Designing a small binder for an Mrr-like domain

The target, a Bacillales protein containing the N-terminal domain of an Mrr-like restriction protein: MLKEKYSLNAETLNFITEFEKTVESGKVYTTQELVDLFEKSPFNKEQFDTYKKPKNNSIWYALKRSGNWTMLKRGVYQKK

The starting binder, 72 residues long: HSELELLEAEVEEFEEMYKDEFRDFKRKKGVSKISADTLREFLRENRSELSDDDVAGIEVFIEVLEELEALQ

The two are predicted to dock like this:
């Protein structure tokens, strides 16, 4: 049986994939703003509250996997 | 913006995420910079100690490093 727990990377990618559909091309967000939005979304789970790794890492992963965002500088991303 | 500059910025971001692990690994291997090949070695040597999320993130970073190296 595979691991049952939610994956932070998987849930963050799900969040970004849905959120980006609502984001107009050219809009700019910081990594922290995206973390804050993720934490308010239904994709955030209580299981993640105990993680030591910052959610910023999972946001980066999700933005990179999506391919629909351009980094303008460290911590600042623009929707394509 | 050049593709090189964007890839370099992404490498800097990822290295900050894992700076302690990369510092220790660089010291162990005697290297000053993480390459795609050394990062694959890191995964191979440390797979059992890494979470699935860490492995997935590092695999994406290897792809970024390979793109950067192809431009150099």
């Amino acid at each position: 049986m595979l691991k049952e727990k939610y994956s932070l990377n998987a849930e963050t990618l799900n969040f970004i994939t849905e959120f980006e559909k609502t984001v107009e091309s050219g809009k700019v967000y910081t990594t922290q703003e995206l973390v804050d939005l993720f934490e308010k979304s239904p994709f955030n789970k209580e299981q993640f509250d105990t993680y030591k790794k910052p959610k910023n890492n999972s946001i980066w992963y999700a933005l990179k996997r999506s391919g629909n965002w351009t980094m303008l500088k460290r911590g600042v991303y623009q929707k394509k | 913006h050049s593709e090189l500059e964007l890839l370099e910025a992404e490498v800097e971001e990822f290295e900050e995420m894992y700076k302690d692990e990369f510092r220790d690994f660089k010291r162990k291997k005697g290297v000053s910079k993480i390459s795609a090949d050394t990062l694959r070695e890191f995964l191979r040597e440390n797979r059992s100690e890494l979470s699935d999320d860490d492995v997935a993130g590092i695999e994406v970073f290897i792809e970024v490093l390979e793109e950067l190296e192809a431009l150099q």

The target site includes W60, Y61, K64, N57 and N9 on helices, M71 and L72 on a strand, and S7, K53 and R74 in loops. The binder meets it with helices 1 and 3. Every structure and every effect on binding described here comes from computation, not experiment. Mutations are always in the binder, and each variant is built on and compared with the current lead, the best design so far.

Q: Binder D53, on helix 3, hydrogen-bonds to target S7 and the backbone of L8 and N9, and rests against N9. Is D53Q positive, negative or null for predicted affinity?

A: Negative. The variant has no reliable pose. A short carboxylate is well suited to accepting backbone hydrogen bonds, and the longer, neutral glutamine probably cannot reproduce that arrangement.

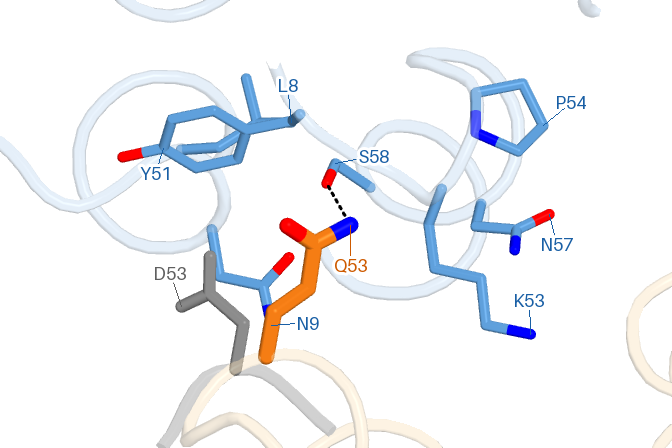
D53Q near target L8 and N9, with the old side chain gray, the new one orange and target residues blue. Throughout, dashed lines are the polar contacts of just the one model drawn; the description keeps to bonds found in a majority of the models.

Q: Binder A56, also on helix 3, lies against target Y61. Does A56Q weaken binding in the model?

A: No, it strengthens it. Glutamine keeps the Y61 contact and adds a hydrogen bond to target N9, which alanine's methyl group cannot make and which likely explains the gain. A56Q is carried forward.

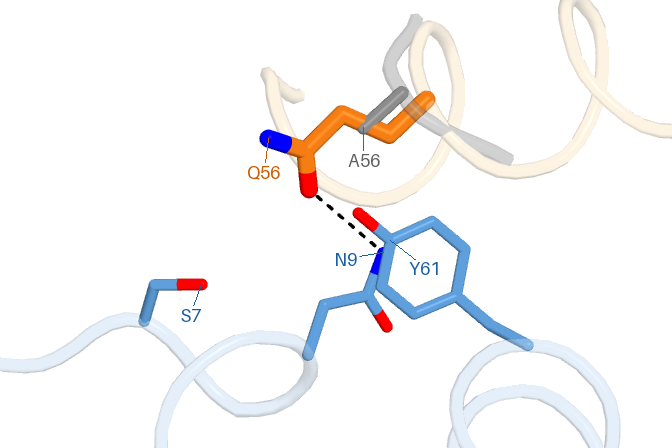
A56Q with target S7, N9 and Y61.

Q: Binder F14, on helix 1, presses on target W60. Is the F14V variant a stronger predicted binder than the current lead?

A: Yes, much stronger. Valine touches the same tryptophan, so the contacts alone do not explain it. Perhaps a smaller hydrophobic group lets the helix settle more comfortably against the large ring. F14V joins the current lead.

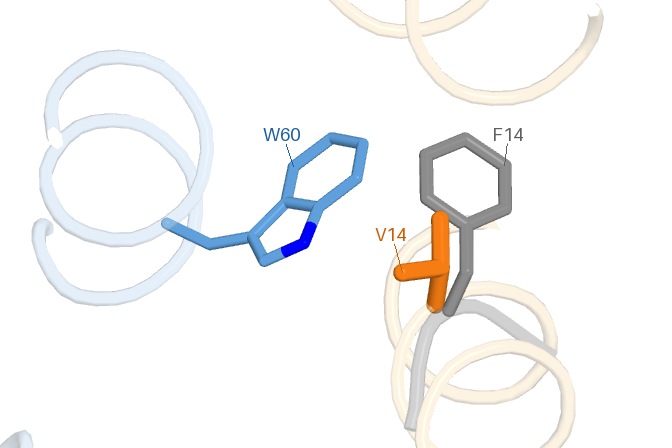
F14V beside target W60.

Q: Binder Y18 grazes target K53, Q56 engages N9 and Y61, G57 skims N9, W60 and Y61, and V60 sits against W60, Y61 and K64. Should we worry that Y18F, Q56E, G57I and V60A together might wreck binding?

A: No, predicted binding stays about the same. Binder F18 rests on target K53, E56 keeps glutamine's contacts, and I57 covers target N57, W60 and Y61, while A60 loses target K64. Further packing appears on target W60 and K53. Gains and losses may cancel, and the current lead stands.

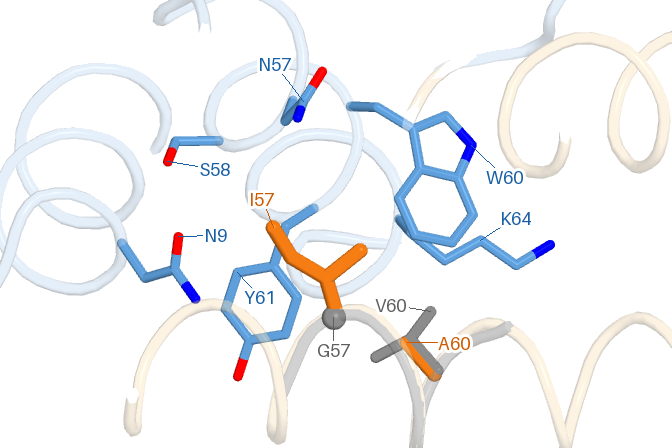
G57I and V60A among target N57, W60, Y61 and K64.

Q: Binder E13 leans on target R74, E12 brushes it, E21 forms a salt bridge with K53, and F61 just reaches W60. In the model, do E12D, E13R, E21D and F61L tighten or loosen the complex?

A: They loosen it greatly, leaving no dependable pose. Arginine next to target R74 could be repelled, and a shorter acid might miss K53, but no single mutation can be blamed.

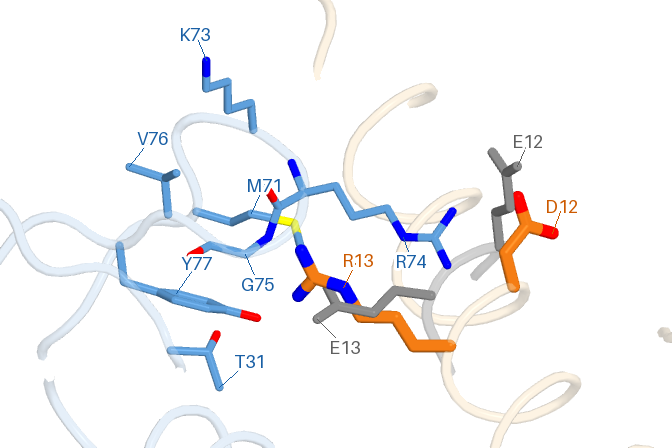
E13R and E12D, overlaid on the earlier design's pose, near target M71, R74 and Y77.

Q: On helix 1, E13 contacts target R74, E16 grazes it, M17 lies across N57 and W60, and Y18 brushes K53. Do E13D, E16W, M17L and Y18S improve or worsen predicted binding?

A: They worsen it sharply. Binder D13 gains a salt bridge to target R74 and W16 meets target N57, but L17 and S18 only skim that asparagine. Position 17 leaves target W60, and binder E21 loses its salt bridge. These losses may outweigh the new contacts.

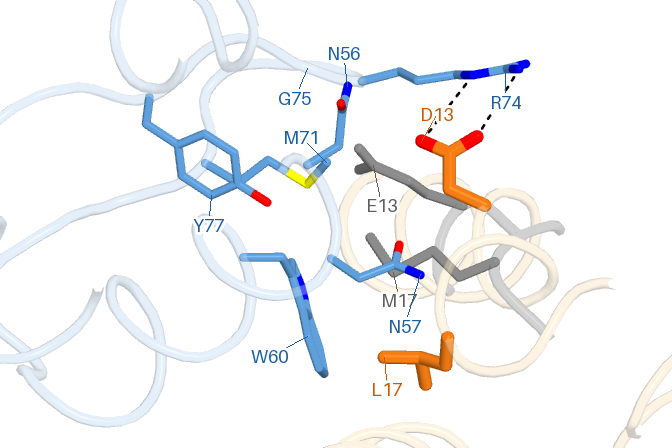
E13D and M17L with target N57, W60 and R74.

Q: Binder Y18 has only a light touch on target K53. How would you rate Y18F alone for predicted affinity?

A: Null, most likely. Phenylalanine touches the lysine just as lightly, suggesting that the hydroxyl contributes little. The current lead is unchanged.

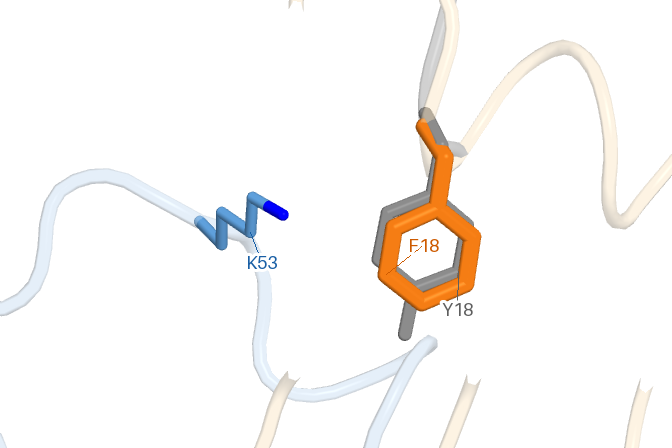
Y18F beside target K53.

Q: Binder L6 skims target M71, L72 and K73, Q56 engages N9 and Y61, I58 has no lasting target contact, and V64 grazes W60 and K64. Do L6E, Q56E, I58V and V64T weaken modelled binding?

A: Yes, they do. Binder E6 shifts to target T70, while the other mutated positions behave as before. Binder E13 picks up target M71 and E67 pairs with target K64, but E21's salt bridge disappears. That loss, or polar groups replacing hydrophobic ones, may be responsible.

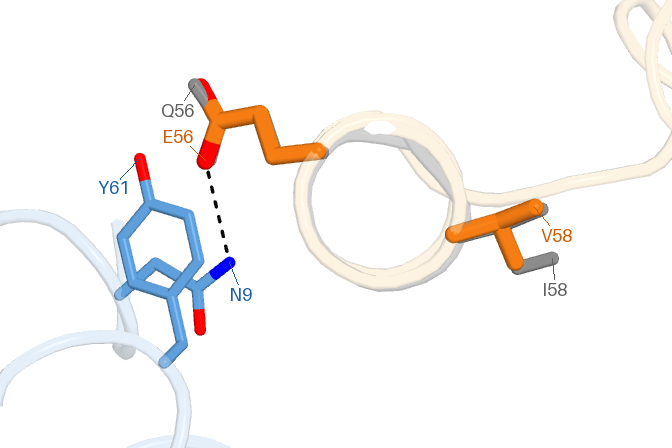
Q56E and I58V, with target N9 and Y61.

Q: Binder E12 sits at the fringe of target R74. Is the E12M variant expected to bind more strongly than the current lead?

A: No, about equally. Methionine also only brushes R74, so the charge at this edge position seems to matter little. It is not kept.

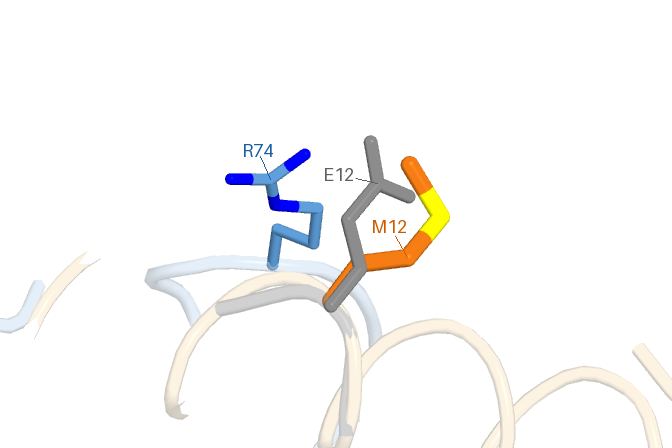
E12M near target R74.

Q: Binder E67, on helix 3, makes no persistent contact with the target. Should we fear for binding with E67A?

A: No, the prediction hardly moves. Alanine also stays clear of the target, and a new contact between binder D54 and target K53 brings no evident benefit. The current lead keeps E67.

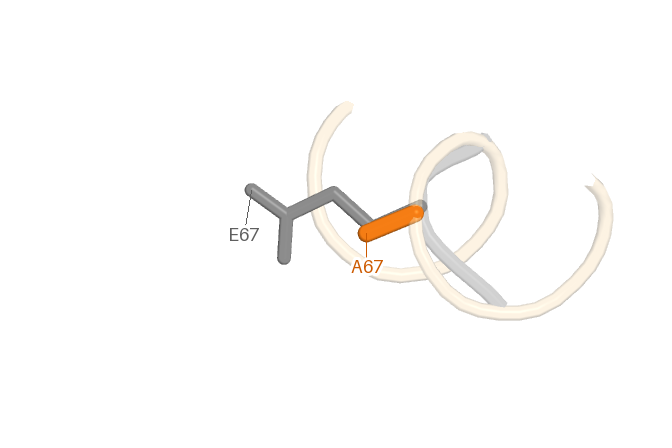
E67A, with no target residue close enough to draw.

Q: Binder E21, on helix 1, forms a salt bridge with target K53. Does E21G tighten or loosen the modelled complex?

A: It loosens it. Glycine makes no stable target contact, and binder L6 settling onto target L72 does not compensate. The lost charge pair is the likely cause, though glycine can also destabilize a helix.

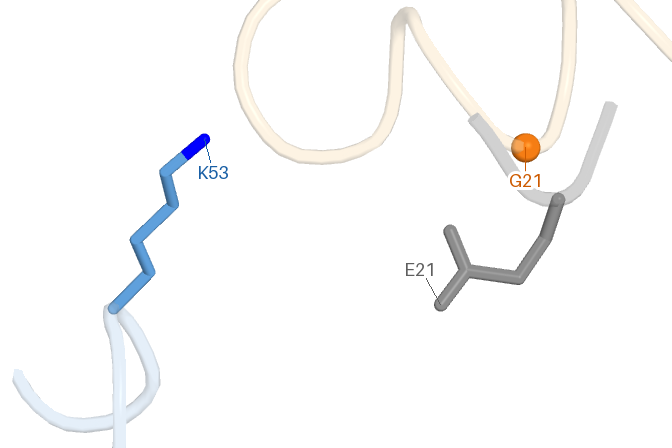
E21G with target K53.

Q: Binder H1 grazes target L72, Y18 brushes K53, loop residue V31 has no regular target contact, and G57 skims N9, W60 and Y61. Do H1S, Y18F, V31I and G57I improve or worsen predicted binding?

A: They improve it, and all four are carried forward. Binder I57 nestles against target N57, W60 and Y61, and F18 rests on K53, while S1 and I31 stay off the target. Binder E10 gains packing on target W60, D54 meets target K53, and M17's backbone hydrogen-bonds to that lysine. Isoleucine filling the space beside the aromatic rings is a plausible cause, but it is not tested alone.

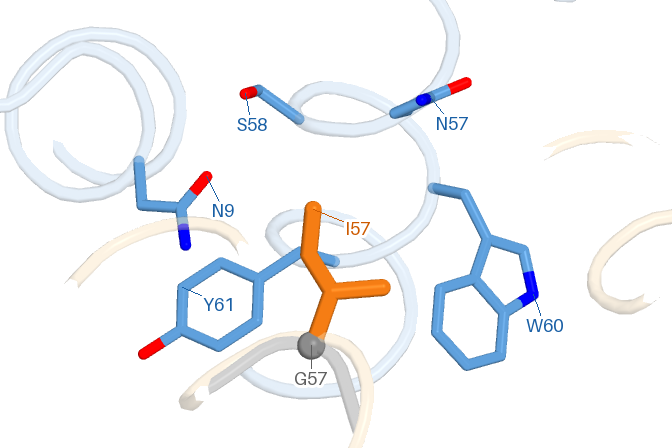
G57I against target N57, W60 and Y61.

Q: Binder Q56 hydrogen-bonds to target N9 and lies against Y61. Is Q56E alone positive, negative or null for computed affinity?

A: Null, most likely, so Q56 stays. Glutamate keeps both contacts, suggesting that reach and hydrogen bonding count for more than charge here. This also casts suspicion on V60A in the earlier neutral variant containing Y18F and G57I, without isolating it.

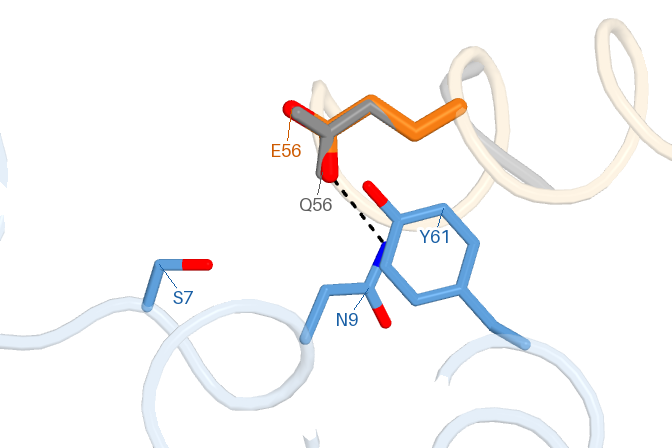
Q56E with target S7, N9 and Y61.

Q: Binder I57 fits against target N57, W60 and Y61. Does I57Y weaken predicted binding?

A: Yes, severely. Tyrosine touches more of the target, reaching N9, K53 and S58 and hydrogen-bonding to N9 and S58, and binder D54 gains a salt bridge to K53. Yet binder M17 loses its backbone hydrogen bond and V64 loses its packing on target W60. The bulky ring may be prying the surrounding interface apart.

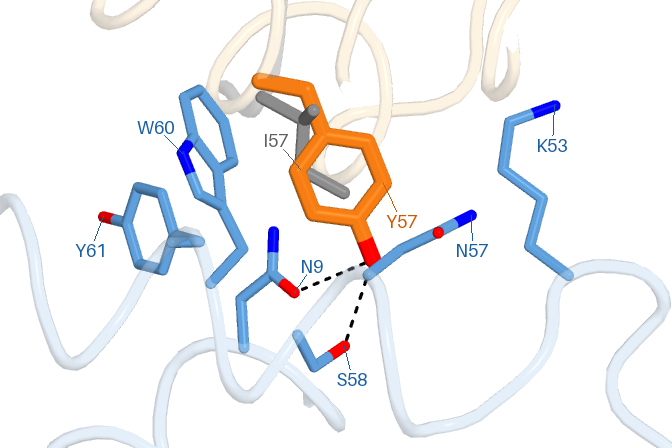
I57Y among target N9, K53, N57, S58, W60 and Y61.

Q: Binder E10 hydrogen-bonds to target W60, pairs with K64 and touches M71. V14 and I57 also rest on W60, and F61 grazes it. Is a variant with E10I, V14D, I57Y and F61N a stronger predicted binder than the current lead?

A: No, far weaker, with no credible pose. I57Y is already damaging alone. Removing E10's carboxylate and putting a charge against the tryptophan's hydrophobic surface may add to the harm.

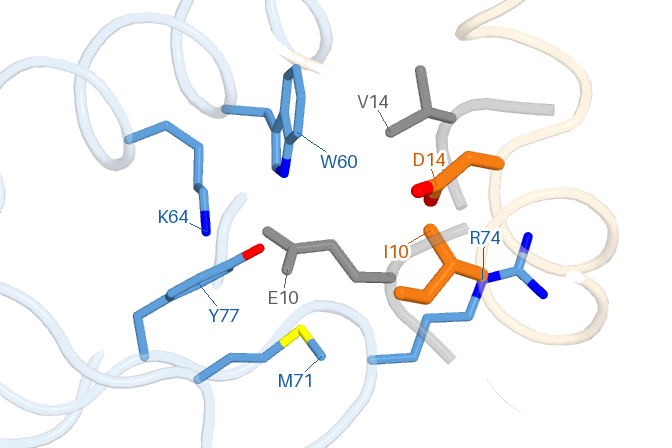
E10I and V14D, overlaid on the earlier design's pose, near target W60, K64 and M71.

Q: Binder E21 still pairs with target K53. Should we worry about E21R?

A: Yes, binding is predicted to worsen. Arginine finds no steady partner, and binder M17, F18 and D54 all lose contacts with K53, although binder D53 gains a hydrogen bond to the target N9 backbone. Since glycine also does worse, the missing acid is the simplest explanation, with repulsion perhaps disturbing the neighbours.

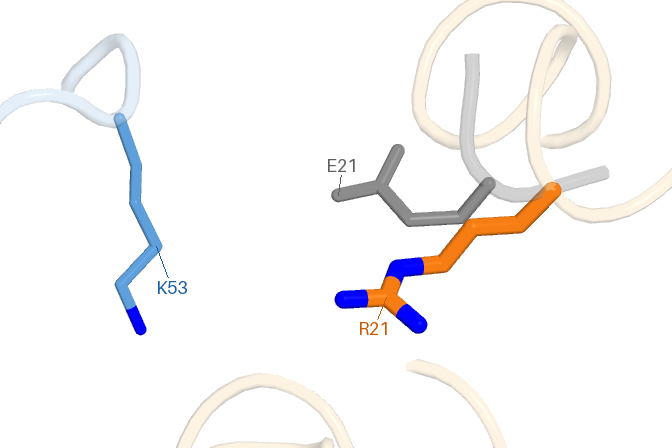
E21R beside target K53.

Q: Binder E10, on helix 1, packs against target W60, K64 and M71, with a hydrogen bond to W60 and a salt bridge to K64. In the model, does E10R tighten or loosen the complex?

A: It loosens it greatly. Arginine keeps only M71, and binder M17's backbone hydrogen bond goes too. Binder E13 takes up a hydrogen bond to W60 and E67 pairs with K64, without rescuing the complex. An acid that serves both partners from one position seems hard to replace.

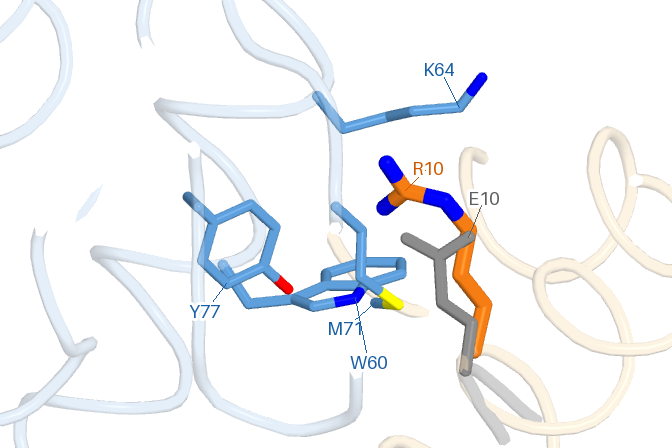
E10R with target W60, K64, M71 and Y77.

Q: Binder L6 rests on target L72, A9 brushes M71 and R74, and both F18 and D54 lie against K53. Do L6D, A9Q, F18I and D54E improve or worsen predicted binding?

A: They worsen it greatly, and no pose can be trusted. Aspartate is a poor partner for a leucine, and the packing around K53 may be upset, but these effects cannot be separated.

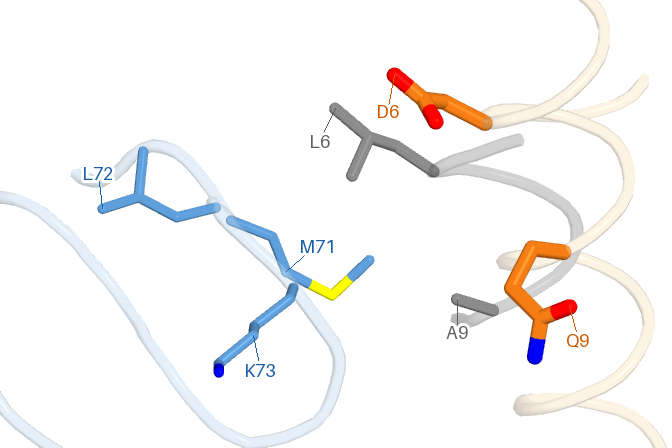
L6D and A9Q, overlaid on the earlier design's pose, near target M71, L72 and K73.

The best design overall carries H1S, F14V, Y18F, V31I, A56Q and G57I. Its interface is modelled with confidence, and it is predicted to bind far better than the start.

Its sequence: SSELELLEAEVEEVEEMFKDEFRDFKRKKGISKISADTLREFLRENRSELSDDDVQIIEVFIEVLEELEALQ

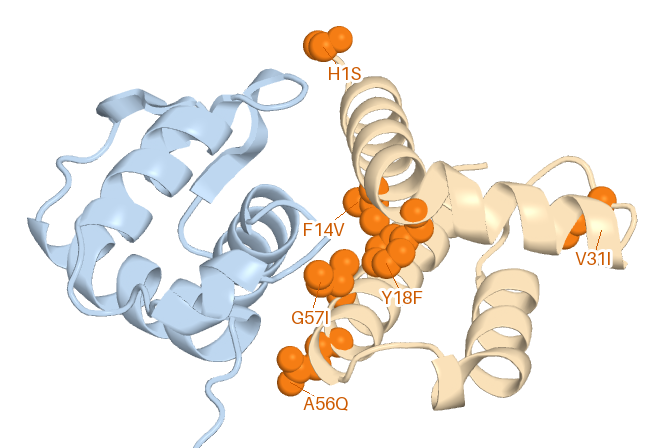
The final complex, with the target pale blue, the binder pale orange and side chains that differ from the start as orange spheres.

So what does this target want? Around its W60 and Y61, the predictions favor hydrophobic side chains of moderate size: valine at binder position 14 and, with less direct evidence, I57, M17, V60 and V64. They favor glutamates at binder positions 10 and 21, facing target K64 and K53. Near target N9, they favor aspartate at 53 for backbone hydrogen bonds and glutamine or glutamate at 56. Binder L6, E13, F18 and D54 complete the rim, while positions 12 and 67 tolerate the changes tried.

The predictions argue against phenylalanine at 14, tyrosine at 57, glutamine at 53, arginine at 10, and glycine or arginine at 21. Extra contacts do not guarantee a gain, particularly when existing ones are lost to make room.